Substitutions in an antibody Fv against a bacterial glycogen-binding domain

The target is a bacterial protein containing an AMP-activated protein kinase glycogen-binding domain, and the sequence used here may represent just one domain of it.

Target sequence: MATHNAGKKKVVFSCKANPGDEVFIAGSFNDWEPAAIPLVDEKGDGNFQKTLFLPKGRHEYKFVINGVWSLDTSCPEWTSNGMGSLNSVIDVQ

The binder is an antibody Fv, made of a heavy-chain variable domain (VH) and a light-chain variable domain (VL).

Starting Fv: VH: EVKLQESGGGLVQPGGSLKLSCATSGFTFDEHAMYWVRQTPEKRLEWVAYISNDGDYTYYPDTVKGRFTISRDNAKNTLYLQMSRLKSEDTAMYYCARTLQYSFLDYWGQGTTVTVSS VL: DIVLTQSPSSLSASLGDTITITCHASQNVEQLVSWYQQKPGNIPKLLIYKTSTLQTGVPSRFSGSGSGTGFTLTISSLQPEDIATYYCQQGRYLSITFGGGTKLEIK

The site considered on the target combines the strand residues Phe24, Lys62, Val68 and Trp69 with loop residues, including Glu22, the stretch from Asp31 to Ala36, Gly67, Met83 and Ser85. Binder residues are marked VH or VL and numbered sequentially along each chain, without an antibody numbering scheme. Residues with no chain label belong to the target.

All structures and outcomes here come from computation, and none is a measurement of affinity. Each variant is compared with the parent sequence, the best design up to that point. The first parent is the starting Fv, which cannot be placed reliably on the target.

Variant 1. VH Tyr102Met/VL Leu94Ser ranks lower than the parent sequence. The substitutions replace an aromatic ring in CDR-H3 with a flexible chain and a hydrophobic side chain in CDR-L3 with a small polar one. Neither design has a dependable binding mode, so contacts cannot explain the drop or assign it to either change.

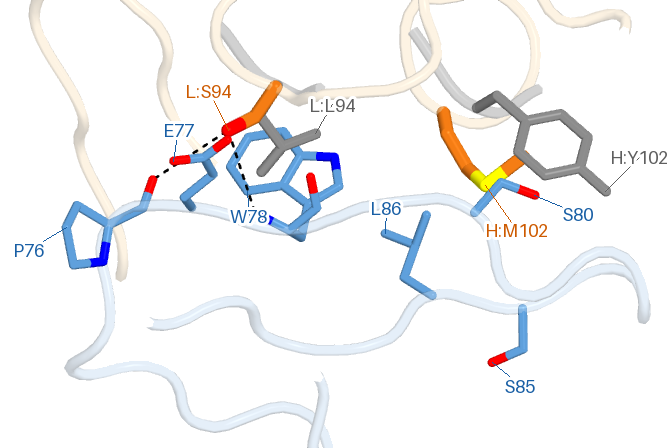
VH Tyr102Met/VL Leu94Ser, with the old binder laid onto the new pose near target Pro76, Trp78 and Ser85; old side chains are gray, new ones orange and target residues blue. Throughout, dashed lines are the polar contacts of just the one model drawn; the text follows the consensus of the predictions, so the two can differ.

Variant 2. VH Ala33Ile, in CDR-H1, also ranks lower. Isoleucine adds branched bulk where there was only a methyl group, but the position of the Fv remains uncertain, leaving no structural explanation.

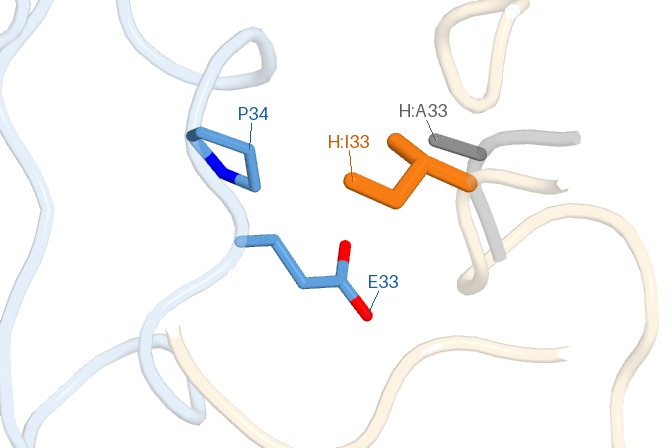
VH Ala33Ile with target Glu33 and Pro34.

Variant 3. VL Leu32Ile, in CDR-L1, is predicted to destabilize the complex. The side chain keeps its size while its branch moves closer to the backbone. Again there are no trustworthy contacts to compare, and the starting sequence remains the parent.

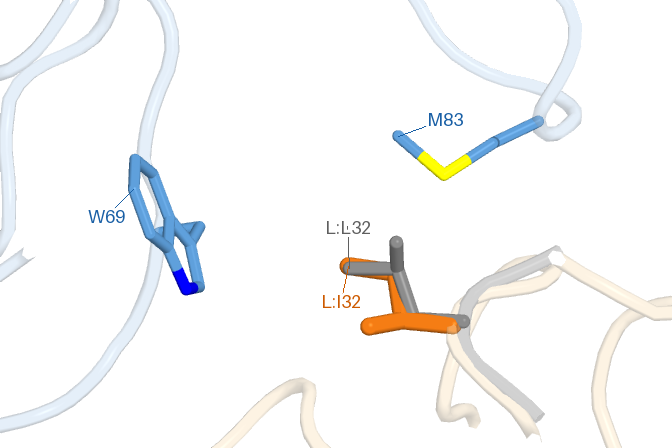
VL Leu32Ile with target Trp69 and Met83.

Variant 4. VH Asn53His, in CDR-H2, is predicted to stabilize the complex greatly. The Fv now has a well-defined pose, in which VH His53 rests against target Glu33 and makes two kinds of hydrogen bond to it, one involving backbone. An imidazole ring offers both a hydrogen-bond donor and a flat surface, which plausibly makes it a good anchor beside a glutamate. This variant becomes the parent sequence.

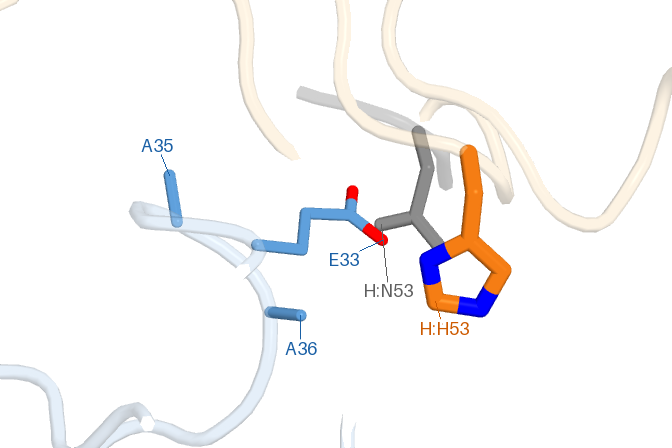
VH Asn53His with target Glu33, Ala35 and Ala36.

Variant 5. With VL Gly91Leu, in CDR-L3, the design ranks far lower. The glycine only grazes target Trp69, and the leucine variant loses the defined pose. There may be no room for a side chain, or the loop may need glycine's backbone freedom.

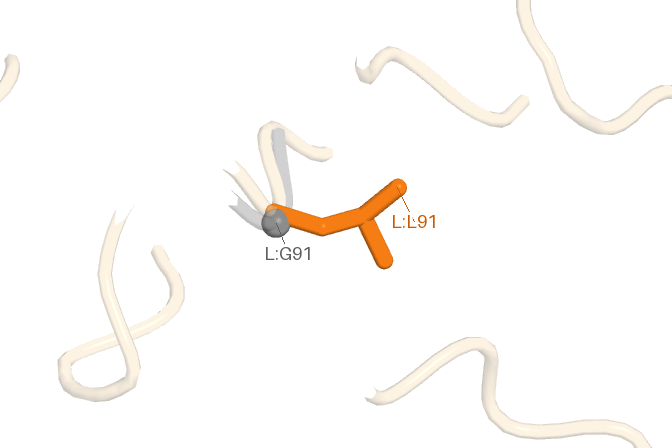
VL Gly91Leu, with no target residue close enough to be drawn.

Variant 6. VH Glu31His/Tyr102Thr is predicted to destabilize the complex severely. In the parent, VH Glu31 of CDR-H1 has only marginal contact with target Glu33, whereas VH Tyr102 lies against Trp32 and Trp69 and shares a backbone hydrogen bond with Trp32. The variant can no longer be placed reliably. Losing the ring that contacts both tryptophans is a likely cause, although the two substitutions are not separated.

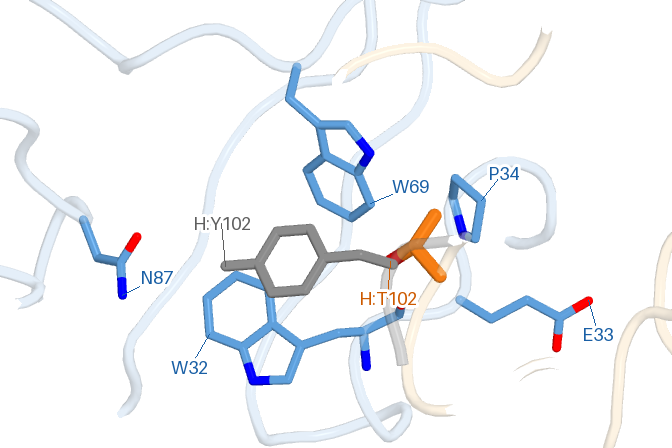
VH Tyr102Thr, with the variant laid onto the earlier design's pose near target Trp32, Pro34 and Trp69.

Variant 7. VH Gln101Phe, in CDR-H3, ranks much lower. The glutamine sits against target Trp32, while phenylalanine merely brushes Asp31 and Trp32. New contacts from VL Gln31 to Gly84 and from VL Lys50 to Met83 do not compensate. The rigid ring seems unable to follow the tryptophan surface as the flexible glutamine does, so an aromatic neighbor does not always call for an aromatic partner.

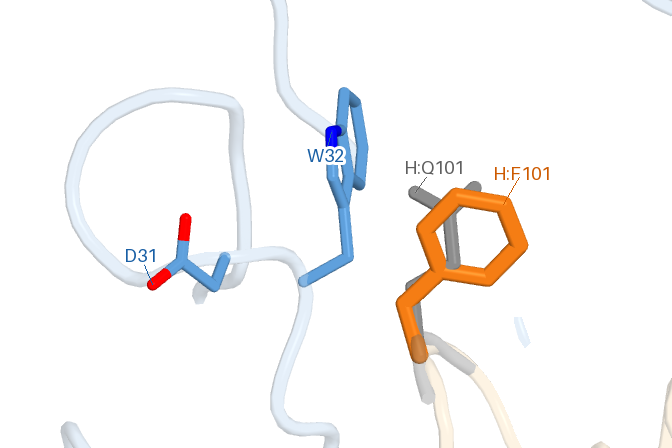
VH Gln101Phe with target Asp31 and Trp32.

Variant 8. A large destabilization is predicted for VH Tyr59Glu, in CDR-H2. The tyrosine hydrogen-bonds to target Glu22 and contacts both Glu22 and Ala35. Glutamate makes no lasting contact, probably because it cannot donate that bond and brings a negative charge toward another. VH Tyr50 also loses contact with Pro34, though VL Glu30 gains a hydrogen bond to Ser85.

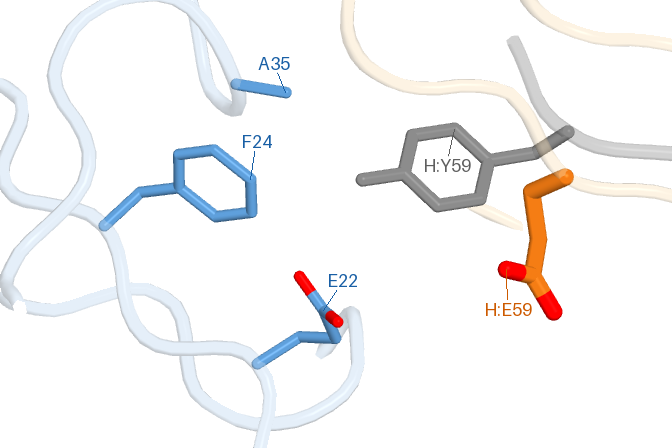
VH Tyr59Glu with target Glu22, Phe24 and Ala35.

Variant 9. VL Leu94Val, in CDR-L3, ranks far below the parent. Both side chains touch target Pro34 and Gly67, and the backbone hydrogen bond to Gly67 survives. Elsewhere, VH His53 gains contact with Ala36 and VH Tyr59 loses contact with Ala35. These small shifts do not explain so large a drop, though the shorter valine may fill the space less well.

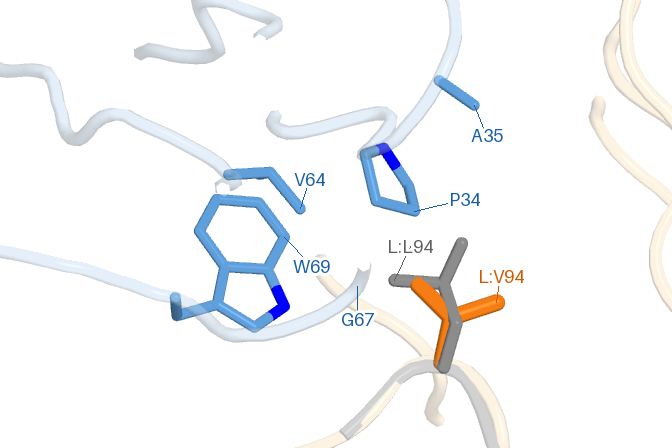
VL Leu94Val with target Pro34, Val64, Gly67 and Trp69.

Variant 10. VL Tyr93Ser, in CDR-L3, is predicted to stabilize the complex. The tyrosine leans on target Val68, whereas serine hydrogen-bonds to the backbone of Gly67. A short hydroxyl-bearing side chain appears better suited to this exposed backbone than a bulky ring. VL Glu30 also gains a hydrogen bond to Ser85, but the same bond appeared in variant 8, so it does not guarantee improvement. The serine is carried forward with VH His53 in the new parent sequence.

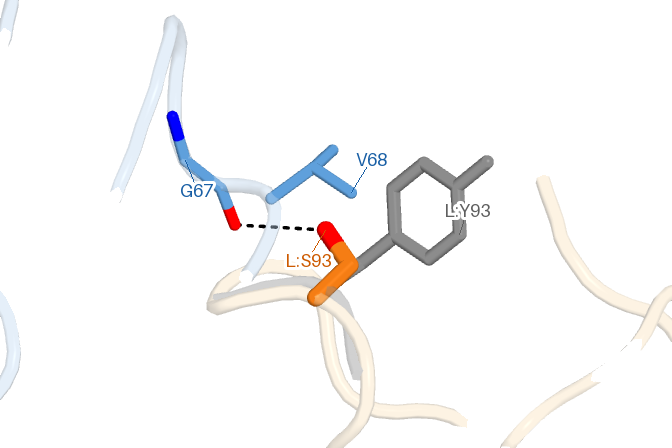
VL Tyr93Ser with target Gly67 and Val68.

Variant 11. VL Leu32Val ranks lower. The leucine lies against target Trp69, but valine loses that contact and only skims Met83. Isoleucine was also unfavorable here, in the uncertain setting of variant 3. Both replacements branch next to the backbone, suggesting that leucine's shape matters as well as its hydrophobicity.

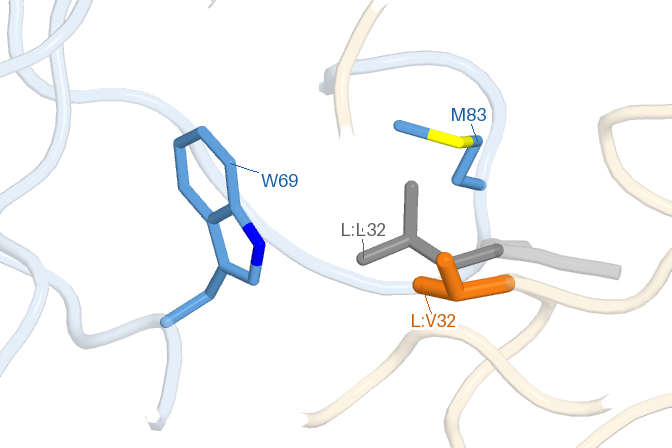
VL Leu32Val with target Trp69 and Met83.

Variant 12. VH Tyr50Ile, in CDR-H2, is predicted to destabilize the complex strongly. The tyrosine covers target Pro34 and Ala35, while isoleucine holds no persistent contact. The surroundings rearrange too: VH His53 loses its hydrogen bonds to Glu33 and gains contact with Ala36, and VH Ala33 loses its packing against Glu33. New hydrogen bonds to Glu33 from VH Thr99 and the VH Ala33 backbone do not rescue the design. The ring may help hold this target loop in position for the histidine.

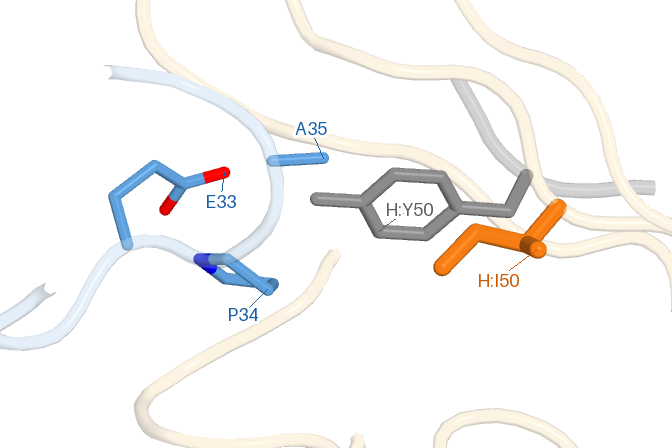
VH Tyr50Ile with target Glu33, Pro34 and Ala35.

Variant 13. The design carrying VH Tyr102Arg ranks far lower. Arginine still contacts target Trp32 and Trp69 and also reaches Met83, but it loses the backbone hydrogen bond to Trp32 and places a positive charge near Lys62. VL Leu32 loses contact with Trp69 and VL Arg92 loses a hydrogen bond to it, while VH Tyr57 gains contact with Ala36. Repulsion may contribute, but variants containing uncharged methionine or threonine here also fell, consistent with a preference for the aromatic ring itself.

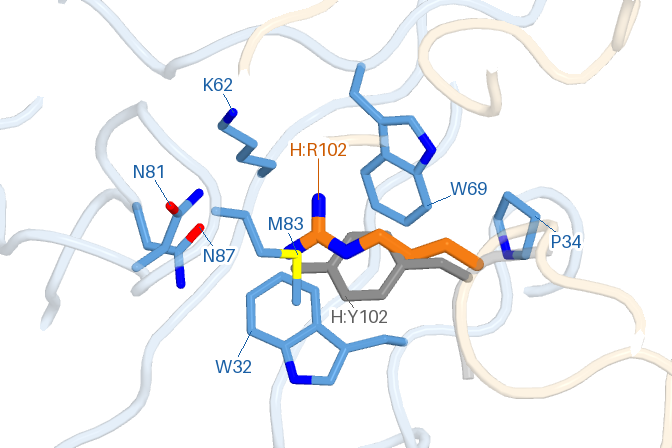
VH Tyr102Arg with target Trp32, Lys62, Trp69 and Met83.

Variant 14. VL Arg92Glu/Ser93Tyr, in CDR-L3, is predicted to destabilize the complex substantially. VL Glu92 keeps the backbone-to-backbone hydrogen bond with target Trp69 but loses arginine's additional bond to that backbone and its contact with Val68. The restored VL Tyr93 trades the Gly67 hydrogen bond for contact with Val68. VL Glu30 also loses its salt bridge to Lys62 and its hydrogen bond to Ser85. Since tyrosine was the poorer residue in variant 10, the drop cannot be assigned to glutamate alone.

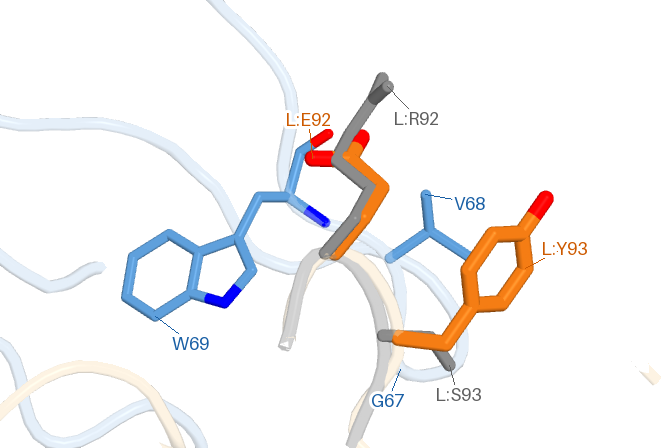
VL Arg92Glu/Ser93Tyr with target Gly67, Val68 and Trp69.

Variant 15. VL Arg92His leaves the ranking essentially unchanged. Histidine preserves the Val68 contact and the backbone-to-backbone bond with Trp69, losing only arginine's additional hydrogen bond. That bond and a full positive charge therefore seem dispensable. The parent sequence keeps arginine.

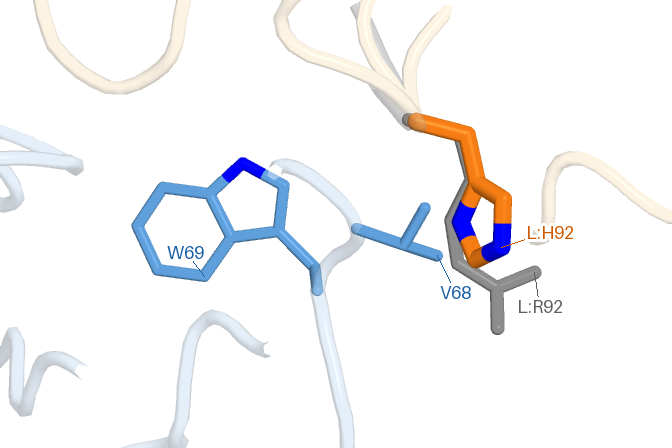
VL Arg92His with target Val68 and Trp69.

Variant 16. VH Tyr57Asp/VL Glu30Leu ranks much lower. In the parent, VH Tyr57 of CDR-H2 lies against target Phe24, Ala35 and Pro38. VL Glu30 of CDR-L1 forms a salt bridge with Lys62, and it touches and hydrogen-bonds to Ser85. The variant puts a charge at the nonpolar patch and a hydrocarbon at the polar one, and its pose becomes uncertain. Either mismatch could be responsible.

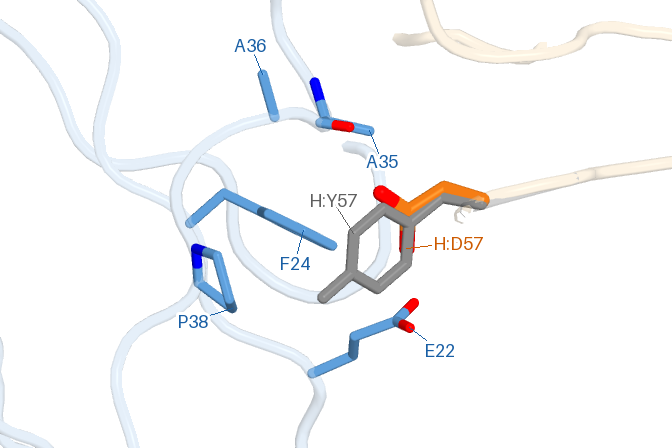
VH Tyr57Asp, with the variant laid onto the earlier design's pose near target Glu22, Phe24, Ala35 and Pro38.

Variant 17. VH Ser52Asn/VL Gln31Gly is predicted to stabilize the complex greatly. In CDR-H2, serine has only glancing contact with target Glu33 and Ala35, while the longer asparagine hydrogen-bonds to the Ala35 backbone. In CDR-L1, glycine gives up most of glutamine's contact with Met83. VH Tyr57 now touches Glu22 and takes over the hydrogen bond to it from VH Tyr59, while losing contact with Pro38. VH Tyr50 also draws away from Pro34. The new backbone bond is an attractive explanation, but glycine might equally let its loop settle better. Both substitutions enter the parent sequence.

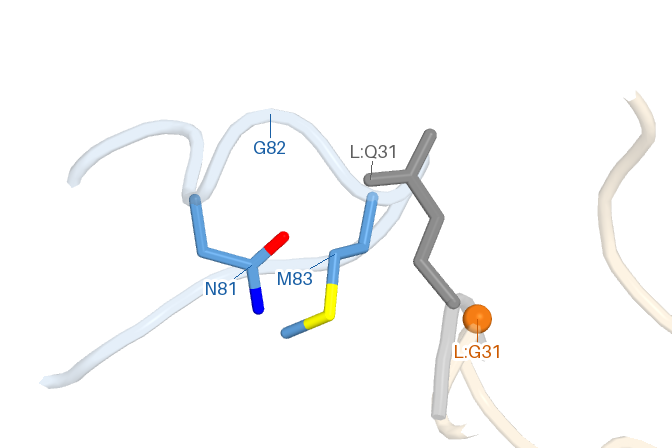
VL Gln31Gly with target Asn81, Gly82 and Met83.

Variant 18. VH Tyr50Lys ranks far lower. The tyrosine now only lightly touches target Glu33, Pro34 and Ala35, and lysine just brushes Pro34. Yet, as with isoleucine, VH His53 loses its hydrogen bonds to Glu33 and VH Ala33 loses its packing there. Gains from VH Asn52 to Ala35, VH His53 to Ala36 and VH Tyr59 to Glu22 do not offset this. The repeated pattern suggests that the ring supports its neighbors even when its own contacts are slight.

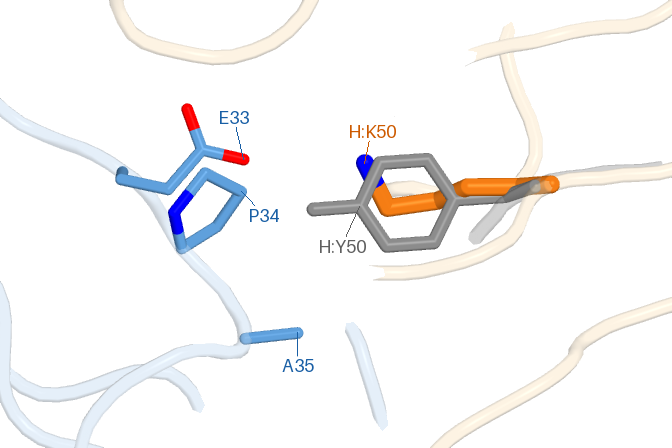
VH Tyr50Lys with target Glu33, Pro34 and Ala35.

The best design overall is variant 17, carrying VH Ser52Asn/Asn53His and VL Gln31Gly/Tyr93Ser. It ranks far higher than the starting Fv, and its interface is predicted with confidence.

Final Fv: VH: EVKLQESGGGLVQPGGSLKLSCATSGFTFDEHAMYWVRQTPEKRLEWVAYINHDGDYTYYPDTVKGRFTISRDNAKNTLYLQMSRLKSEDTAMYYCARTLQYSFLDYWGQGTTVTVSS VL: DIVLTQSPSSLSASLGDTITITCHASQNVEGLVSWYQQKPGNIPKLLIYKTSTLQTGVPSRFSGSGSGTGFTLTISSLQPEDIATYYCQQGRSLSITFGGGTKLEIK

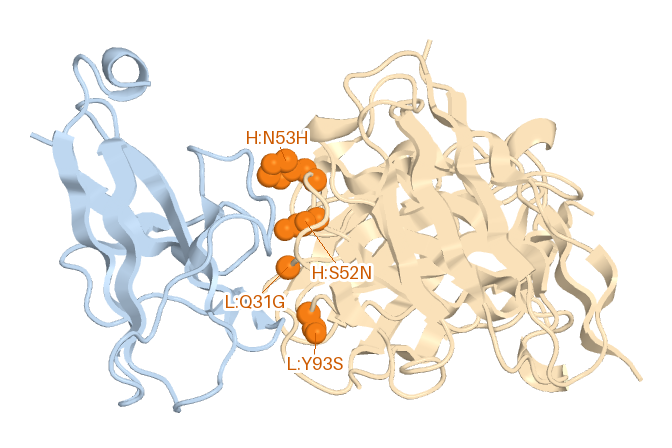
The whole final complex, with the target pale blue, the binder pale orange and the side chains that differ from the start shown as orange spheres.

Against this target, the predictions favor polar contacts along the Glu33 to Ala35 loop, with aromatic residues around them. VH His53 hydrogen-bonds to Glu33 while VH Ala33 rests against it, and VH Asn52 reaches the Ala35 backbone, though its benefit is seen only together with VL Gly31. Tyrosine is favored at VH 50 as an apparent support and at VH 59 near Glu22, and VH Tyr57 spans Glu22, Phe24 and Ala35.

At the two target tryptophans, the preferred arrangement has VH Tyr102 against both, the flexible VH Gln101 against Trp32, and VL Leu32 against Trp69 and Met83. CDR-L3 hydrogen-bonds to the target backbone at Gly67 and Trp69, with glycine favored at VL 91, arginine or histidine at VL 92, serine at VL 93 and leucine at VL 94. The acidic VL Glu30 complements Lys62 and Ser85.

The predictions disfavor removing those VH rings, adding bulk at VL 91 or VL 93, placing phenylalanine at VH 101, and shortening either VL leucine to valine. They also argue against bringing negative charge toward Glu22 or positive charge toward Lys62.